# Refining a minibinder against a Bacillus ArsR/SmtB transcription factor

The target is a Bacillus transcription factor of the ArsR/SmtB family, possibly a single domain of the full protein.

Target sequence: MDELKKEAALLRVLAHPVRLRLLHVLIQSRQCTVTELFHILEVPKSTISQHLTILKSLDVVCSRRKGAEKLYQVHNKTVNRIIQILL

Starting minibinder, 94 residues: SRRRELIRKLIEAVREALAEAEAEEDEENEEAKFEKIIAFEHFIRVAKRWLEEDVDVEDIIDDLEEYRGFLKGSGITIPKDYRYISQLLEELNQ

Structure prediction before any mutation:
């Protein structure tokens, strides 16, 4: 029961065009900083950071420190497969 | 300790904000409500881990900095959260 609730939340969080674009770039590039995503997507850094926090809240992406910036990558294998099928 | 007390107060403030968000009947911003709820639920789980485990201070700082930006950017109002977040970040940066 709790698993179906989590999976529904995963699908709902993916139903956003900016988040889909972020995930597509992260999968293609393996990992990106917010600055790198900003240059690729032409979306404000604050908007990118907000969406990444939302995605991280459901363990869709993870991050690690690289100097003064964080590197983000897709963590959830199911989401990785979904994005590869759709895009 | 003072750090643990600040973390407990922060968790309590976020729990109150979560309950308020869950009780809201403003269907105009259902996407924002969804995002707020999942972010708050996750923050509470992470902050509880800070209290229950021996978590590296730098990881706590990284988590707080991400949530500070999210809270400010989302316009989410958590009673007392800015005060406790600022106090905790200042204490952890020592």
């Amino acid at each position: 029961m709790d698993e179906l609730k989590k999976e529904a939340a995963l699908l709902r969080v993916l139903a956003h065009p900016v988040r889909l674009r972020l995930l597509h770039v992260l999968i293609q590039s393996r990992q990106c900083t917010v600055t790198e995503l900003f240059h690729i997507l032409e979306v404000p850094k604050s908007t990118i950071s907000q969406h990444l926090t939302i995605l991280k809240s459901l363990d869709v992406v993870c991050s690690r420190r690289k100097g003064a910036e964080k590197l983000y990558q897709v963590h959830n294998k199911t989401v990785n497969r979904i994005i590869q099928i759709l895009l | 300790s003072r750090r643990r007390e600040l973390i407990r107060k922060l968790i309590e403030a976020v729990r109150e904000a979560l309950a308020e968000a869950e009780a809201e009947e403003d269907e105009e911003n259902e996407e924002a409500k969804f995002e707020k709820i999942i972010a708050f639920e996750h923050f509470i789980r992470v902050a509880k881990r800070w209290l229950e485990e021996d978590v590296d201070v730098e990881d706590i700082i990284d988590d707080l900095e991400e949530y500070r930006g999210f809270l400010k950017g989302s316009g989410i109002t958590i009673p007392k959260d800015y005060r406790y977040i600022s106090q905790l970040l200042e204490e952890l940066n020592q």

The site on the target includes the helical residues A9, R12, V13 and R19, the loop residue H16, a helical stretch from S46 to L58, and the strand residues R65, K70 and Y72. The binder faces it with helices 2 and 3.

All structures and outcomes here come from computation, and no affinity is measured. Each candidate makes one substitution in the template, the best design so far, and is compared with it. Substitutions are always in the binder.

## 1. E66Y

With E66Y in helix 3, predicted affinity decreases. The glutamate forms salt bridges with the target's K56 and K70 and a hydrogen bond with its Y72. Tyrosine only grazes T53, K70 and Y72, and the missing negative charge probably explains the decline.

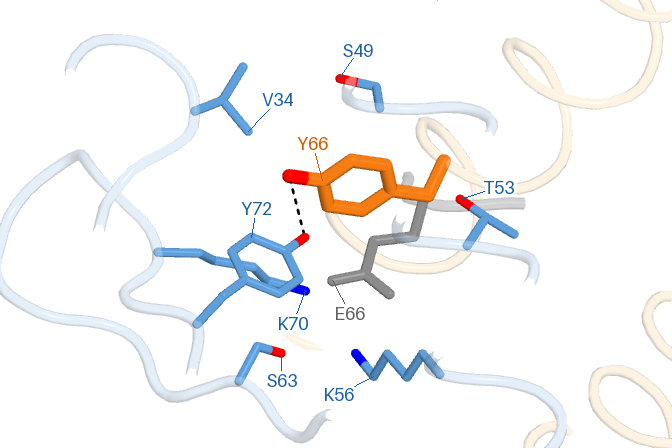
E66Y near target K56, K70 and Y72, with the old side chain in gray, the new one in orange and target residues in blue. Only one of the repeated predictions is pictured each time, with dashes for its possible hydrogen bonds; the text counts only contacts that most of the models share.

## 2. E58R

E58R, also in helix 3, is predicted to be neutral. Glutamate only brushes the target's R65, so there is little to lose. Arginine brings a like charge near R65 without evident cost, and the template stays as it is.

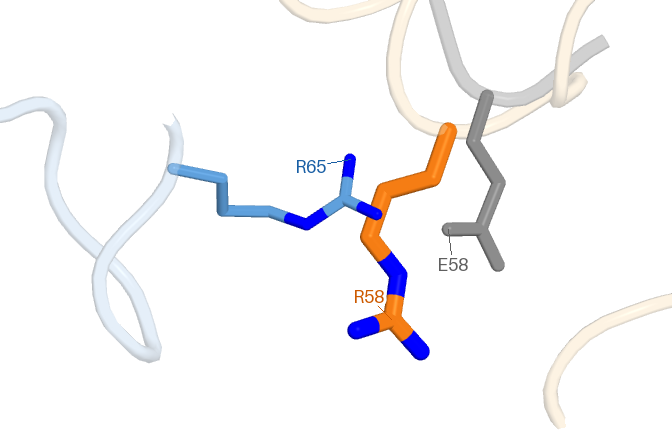
E58R beside target R65.

## 3. E66F

Predicted affinity is lower with E66F. Phenylalanine rests against target T53 and K56 but cannot make glutamate's salt bridges or hydrogen bond. Elsewhere, binder H42 gains a hydrogen bond to the target's S57 backbone, while binder F70 loses its packing on Q50 and I54. The new contacts apparently do not compensate.

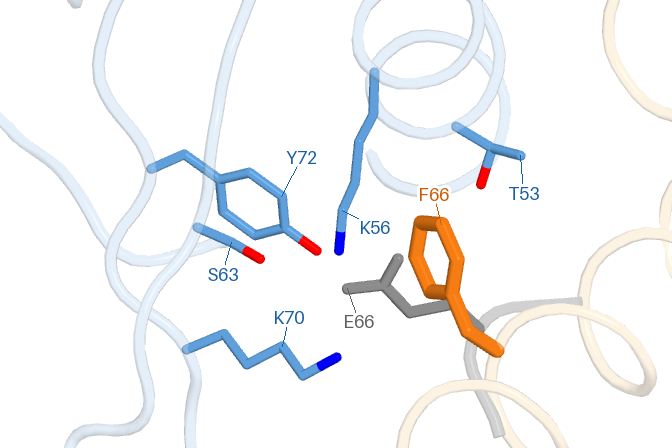
E66F with target T53, K56, K70 and Y72.

## 4. E35W

E35W in helix 2 is predicted to be damaging. Glutamate pairs with target R19 and lies against I54, whereas tryptophan spreads across R12, V13, I54 and L58. Its bulk may unsettle the surrounding interface: binder F34 loses its packing on V13, and hydrogen bonds from binder E30 to R12 and E66 to Y72 disappear.

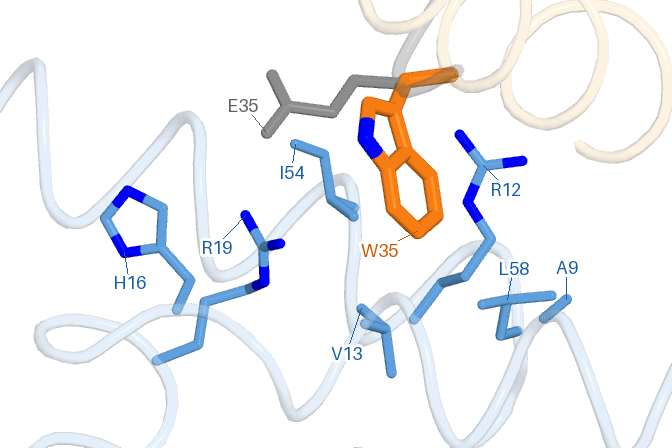
E35W among target R12, V13, R19, I54 and L58.

## 5. I38F

Predicted affinity decreases when I38F is made in helix 2. Isoleucine sits against target L58, and phenylalanine keeps that contact while reaching A9. However, the hydrogen bonds of binder E30 and E66 are lost, as is binder F70's packing on I54. The ring may be too large for this hydrophobic patch.

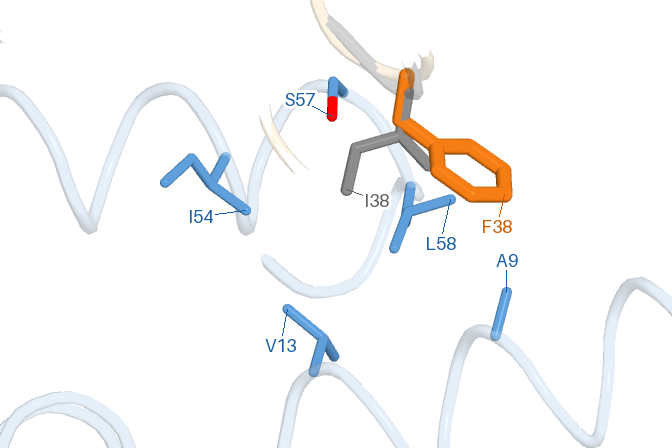
I38F near target A9, V13 and L58.

## 6. E35P

E35P is predicted to be tolerated, although proline often strains a helix. It retains the contact with target I54, and binder F43 now meets T53. Target R19 loses its salt bridges to binder positions 31 and 35, and the E30 and E66 hydrogen bonds also go. Pairing with R19 therefore seems dispensable.

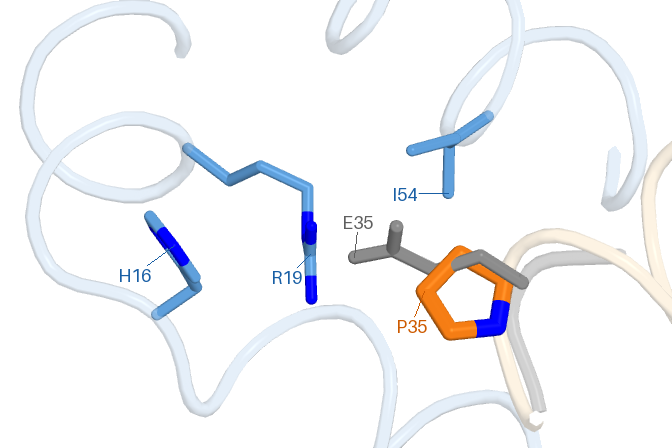
E35P with target H16, R19 and I54.

## 7. E58V

Predicted affinity is essentially unchanged by E58V. Valine gives up the faint contact with target R65 and finds no stable partner, while binder I38 gains packing on I54. With arginine also accepted, position 58 appears to contribute little.

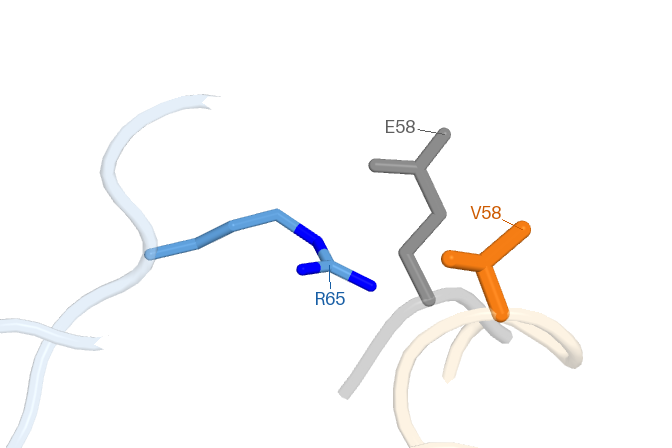
E58V and target R65.

## 8. E66L

The substitution E66L is predicted to be deleterious. Leucine only skims target S49, T53 and Y72, leaving K56 and K70 without this acidic partner, and binder F34 loses its packing on V13. An aliphatic side chain seems no better a replacement for the charge than an aromatic one.

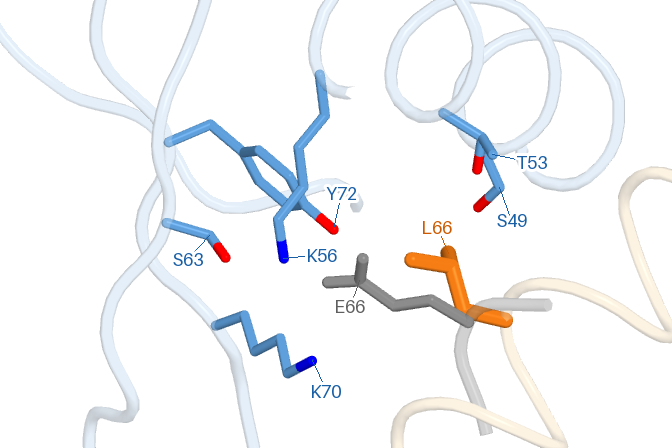
E66L among target S49, T53, K56, K70 and Y72.

## 9. F70I

F70I in helix 3 leaves predicted affinity about level. Phenylalanine covers target Q50, T53 and I54, while isoleucine keeps only T53, which binder E66 now packs against too. The ring's wider reach appears unnecessary.

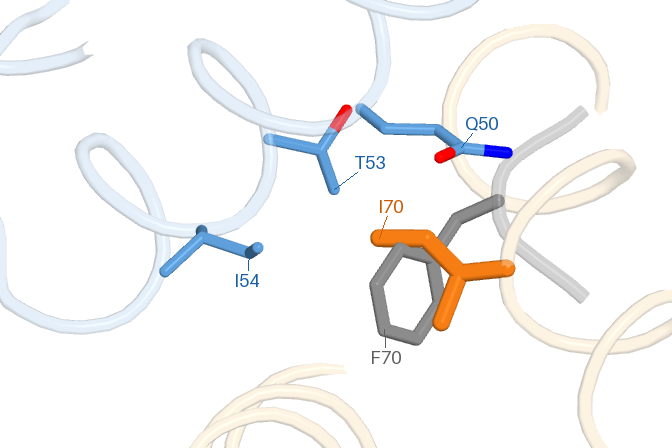
F70I facing target Q50, T53 and I54.

## 10. E66P

For E66P, predicted affinity is lower. Proline contacts target T53 but offers none of glutamate's polar interactions, and binder D62 stops packing against the target's K70. Helix strain may contribute, but the feature shared by the substitutions at position 66 is loss of the carboxylate.

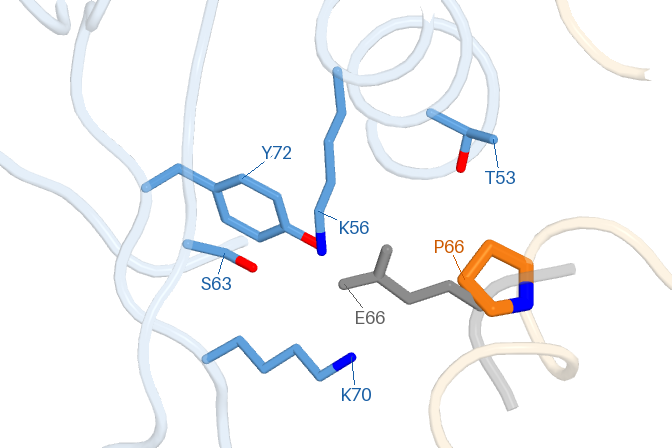
E66P with target T53, K56, K70 and Y72.

## 11. F70V

F70V is predicted to be neutral. Like isoleucine, valine keeps target T53 and lets go of Q50 and I54. Binder H42 gains a hydrogen bond to the S57 backbone, and E66 loses its bond to Y72. A small hydrophobic side chain seems sufficient here.

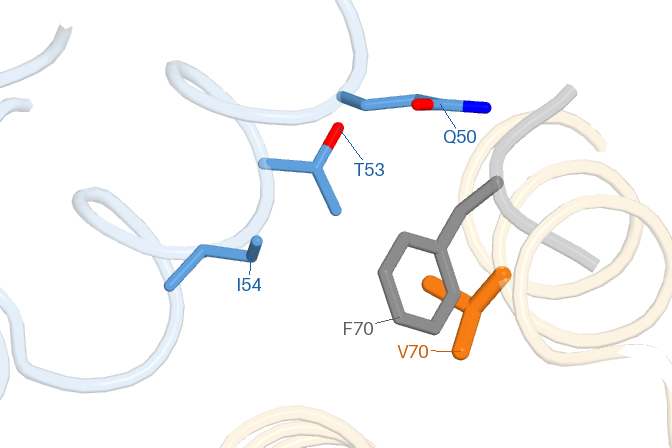
F70V facing target Q50, T53 and I54.

## 12. G73Q

Predicted affinity holds steady with G73Q in helix 3. Glutamine, like glycine, is only marginally in contact with target Q50, so its amide adds no evident interaction. Binder D62 loses its packing on the target's K70 without apparent cost.

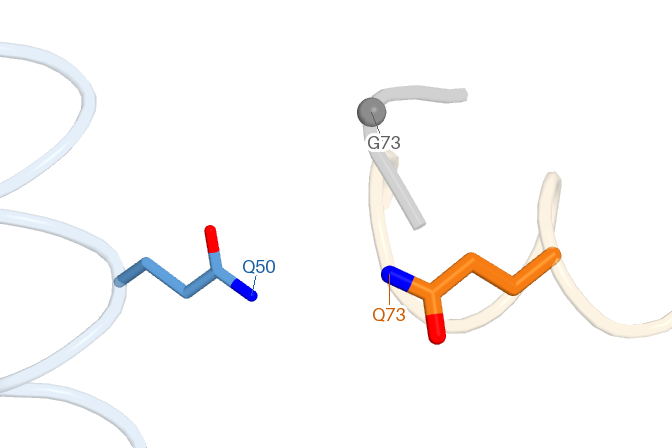
G73Q near target Q50, with the old binder superimposed on the new pose.

## 13. E35M

E35M is predicted to be tolerated. Methionine trades the salt bridge with target R19 for packing along Q50 and H51, and keeps I54. Binder E31 gains contact with H16 and I38 with I54, while E66 loses its hydrogen bond. Since proline and methionine both fit, tryptophan's penalty more likely reflects bulk than lost charge.

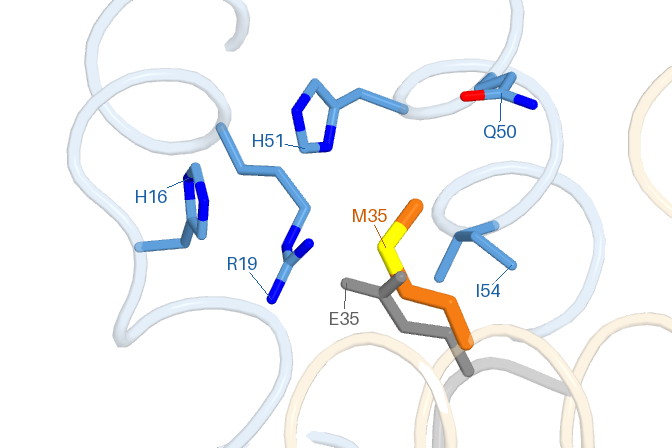
E35M among target R19, Q50, H51 and I54.

## 14. D63N

D63N in helix 3 has no appreciable effect on predicted affinity. Aspartate lies at the fringe of the target's K70, and asparagine makes no lasting contact. Binder H42 gains a hydrogen bond to the S57 backbone. Removing such a weakly engaged charge seems to cost little.

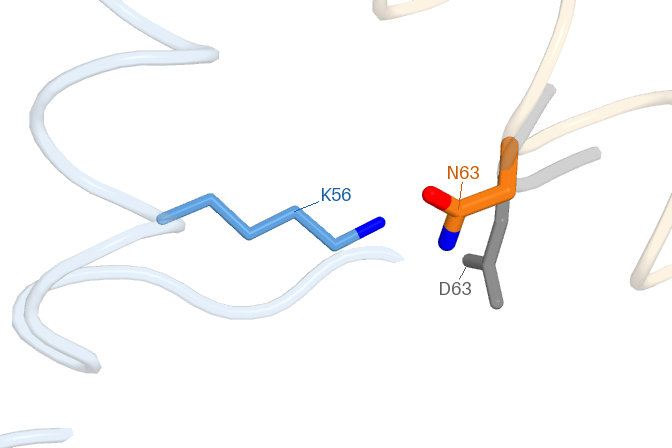
D63N with target K56.

## 15. F34D

F34D in helix 2 is predicted to be neutral. Phenylalanine lies across target A9, R12 and V13, and aspartate replaces that packing with a salt bridge to R12. The new pairing may offset the losses, which include binder E30's hydrogen bond and E66's polar links to target K70 and Y72. E66 still pairs with K56.

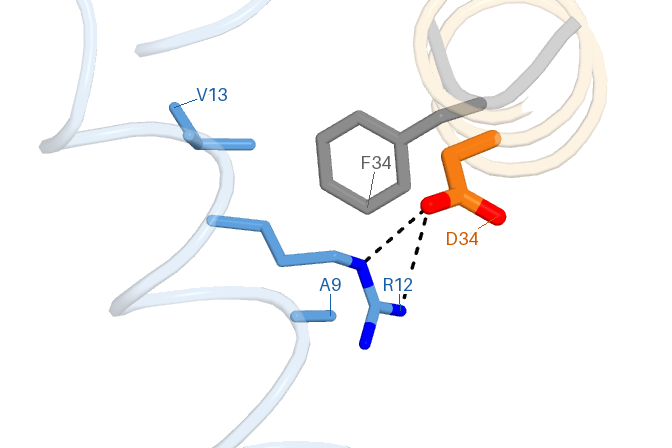
F34D beside target A9, R12 and V13.

## 16. A39G

With A39G in helix 2, predicted affinity increases. Alanine and glycine both only graze target S57, and binder F70 loses its packing on I54, so the contacts do not explain the gain. Removing the methyl group might let the helix settle differently. This candidate becomes the template, and G39 is carried forward.

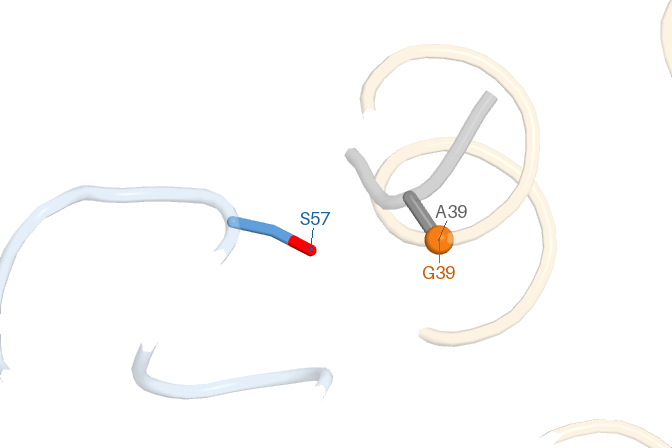
A39G next to target S57.

## 17. H42D

H42D in helix 2 is predicted to be deleterious. In the new template, histidine rests on target K56 and S57. Aspartate stays against S57 and hydrogen bonds to it, but no longer covers K56, and binder D63 loses the salt bridge it makes with target K70 in this template. The ring's packing seems more valuable than another acid.

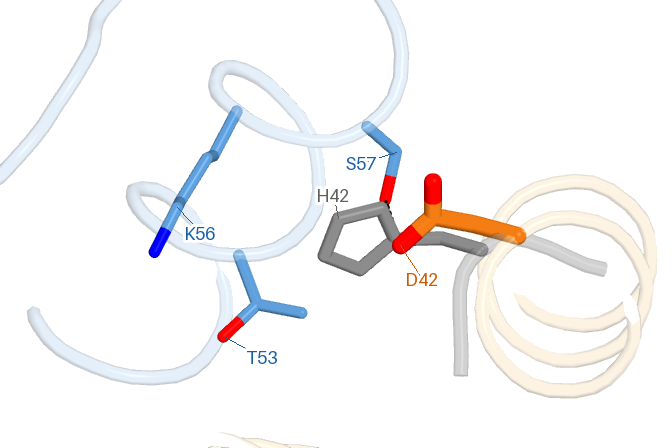
H42D with target T53, K56 and S57.

## 18. G73A

Predicted affinity stays about the same with G73A. Glycine is at the edge of target S46 and Q50, and alanine's methyl group settles against Q50. Binder I38 gains packing on S57, while D63 loses its salt bridge. As with glutamine, filling this position brings no net benefit, so glycine remains.

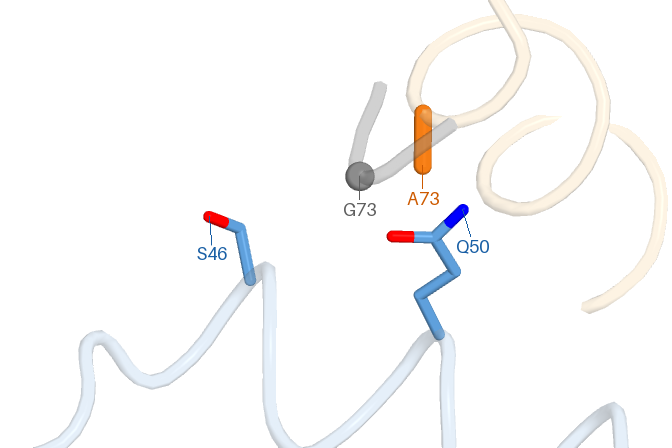
G73A near target S46 and Q50.

## 19. I38L

Predicted affinity is higher with I38L. In the G39 template, isoleucine makes only glancing contact with target V13, I54, S57 and L58, whereas leucine packs against L58. Branching one carbon farther from the backbone probably improves the fit without phenylalanine's bulk. The substitution is kept.

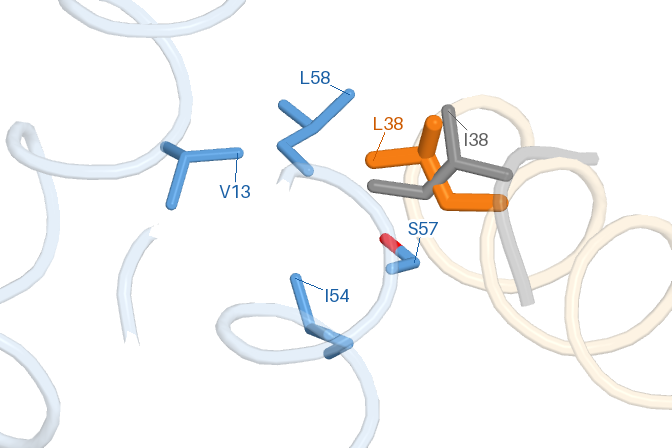
I38L among target V13, I54, S57 and L58.

## What the target wants from a binder

The best design combines A39G and I38L. Its predicted affinity is far higher than that of the starting design, and its interface is modelled with confidence.

Final sequence: SRRRELIRKLIEAVREALAEAEAEEDEENEEAKFEKILGFEHFIRVAKRWLEEDVDVEDIIDDLEEYRGFLKGSGITIPKDYRYISQLLEELNQ

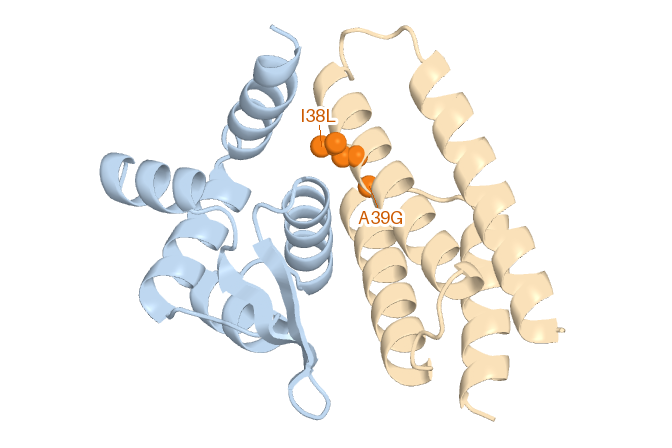
The final complex, with the target in pale blue, the binder in pale orange and the changed positions, I38L and A39G, as orange spheres.

On helix 3, the predictions favor an acidic face toward the target's basic residues. Binder E66 matters most clearly, pairing with K56 and K70 and hydrogen bonding to Y72. Binder E58, D59 and D62 pair with R65, and D63 with K70, although positions 58 and 63 accept other residues in the starting design. Position 70 needs only modest hydrophobic contact with T53, and position 73 gains nothing from the side chains tried.

On helix 2, the predictions favor a close fit: leucine at 38 against target L58, glycine at 39, and histidine at 42 over K56 and S57. Binder E31 and F34 meet R12, and E35 meets R19, though position 34 also accepts aspartate and position 35 methionine or proline.

The changes predicted to weaken binding, and so best avoided, are removing the acid at 66, placing tryptophan at 35 or phenylalanine at 38, and shortening H42 to aspartate.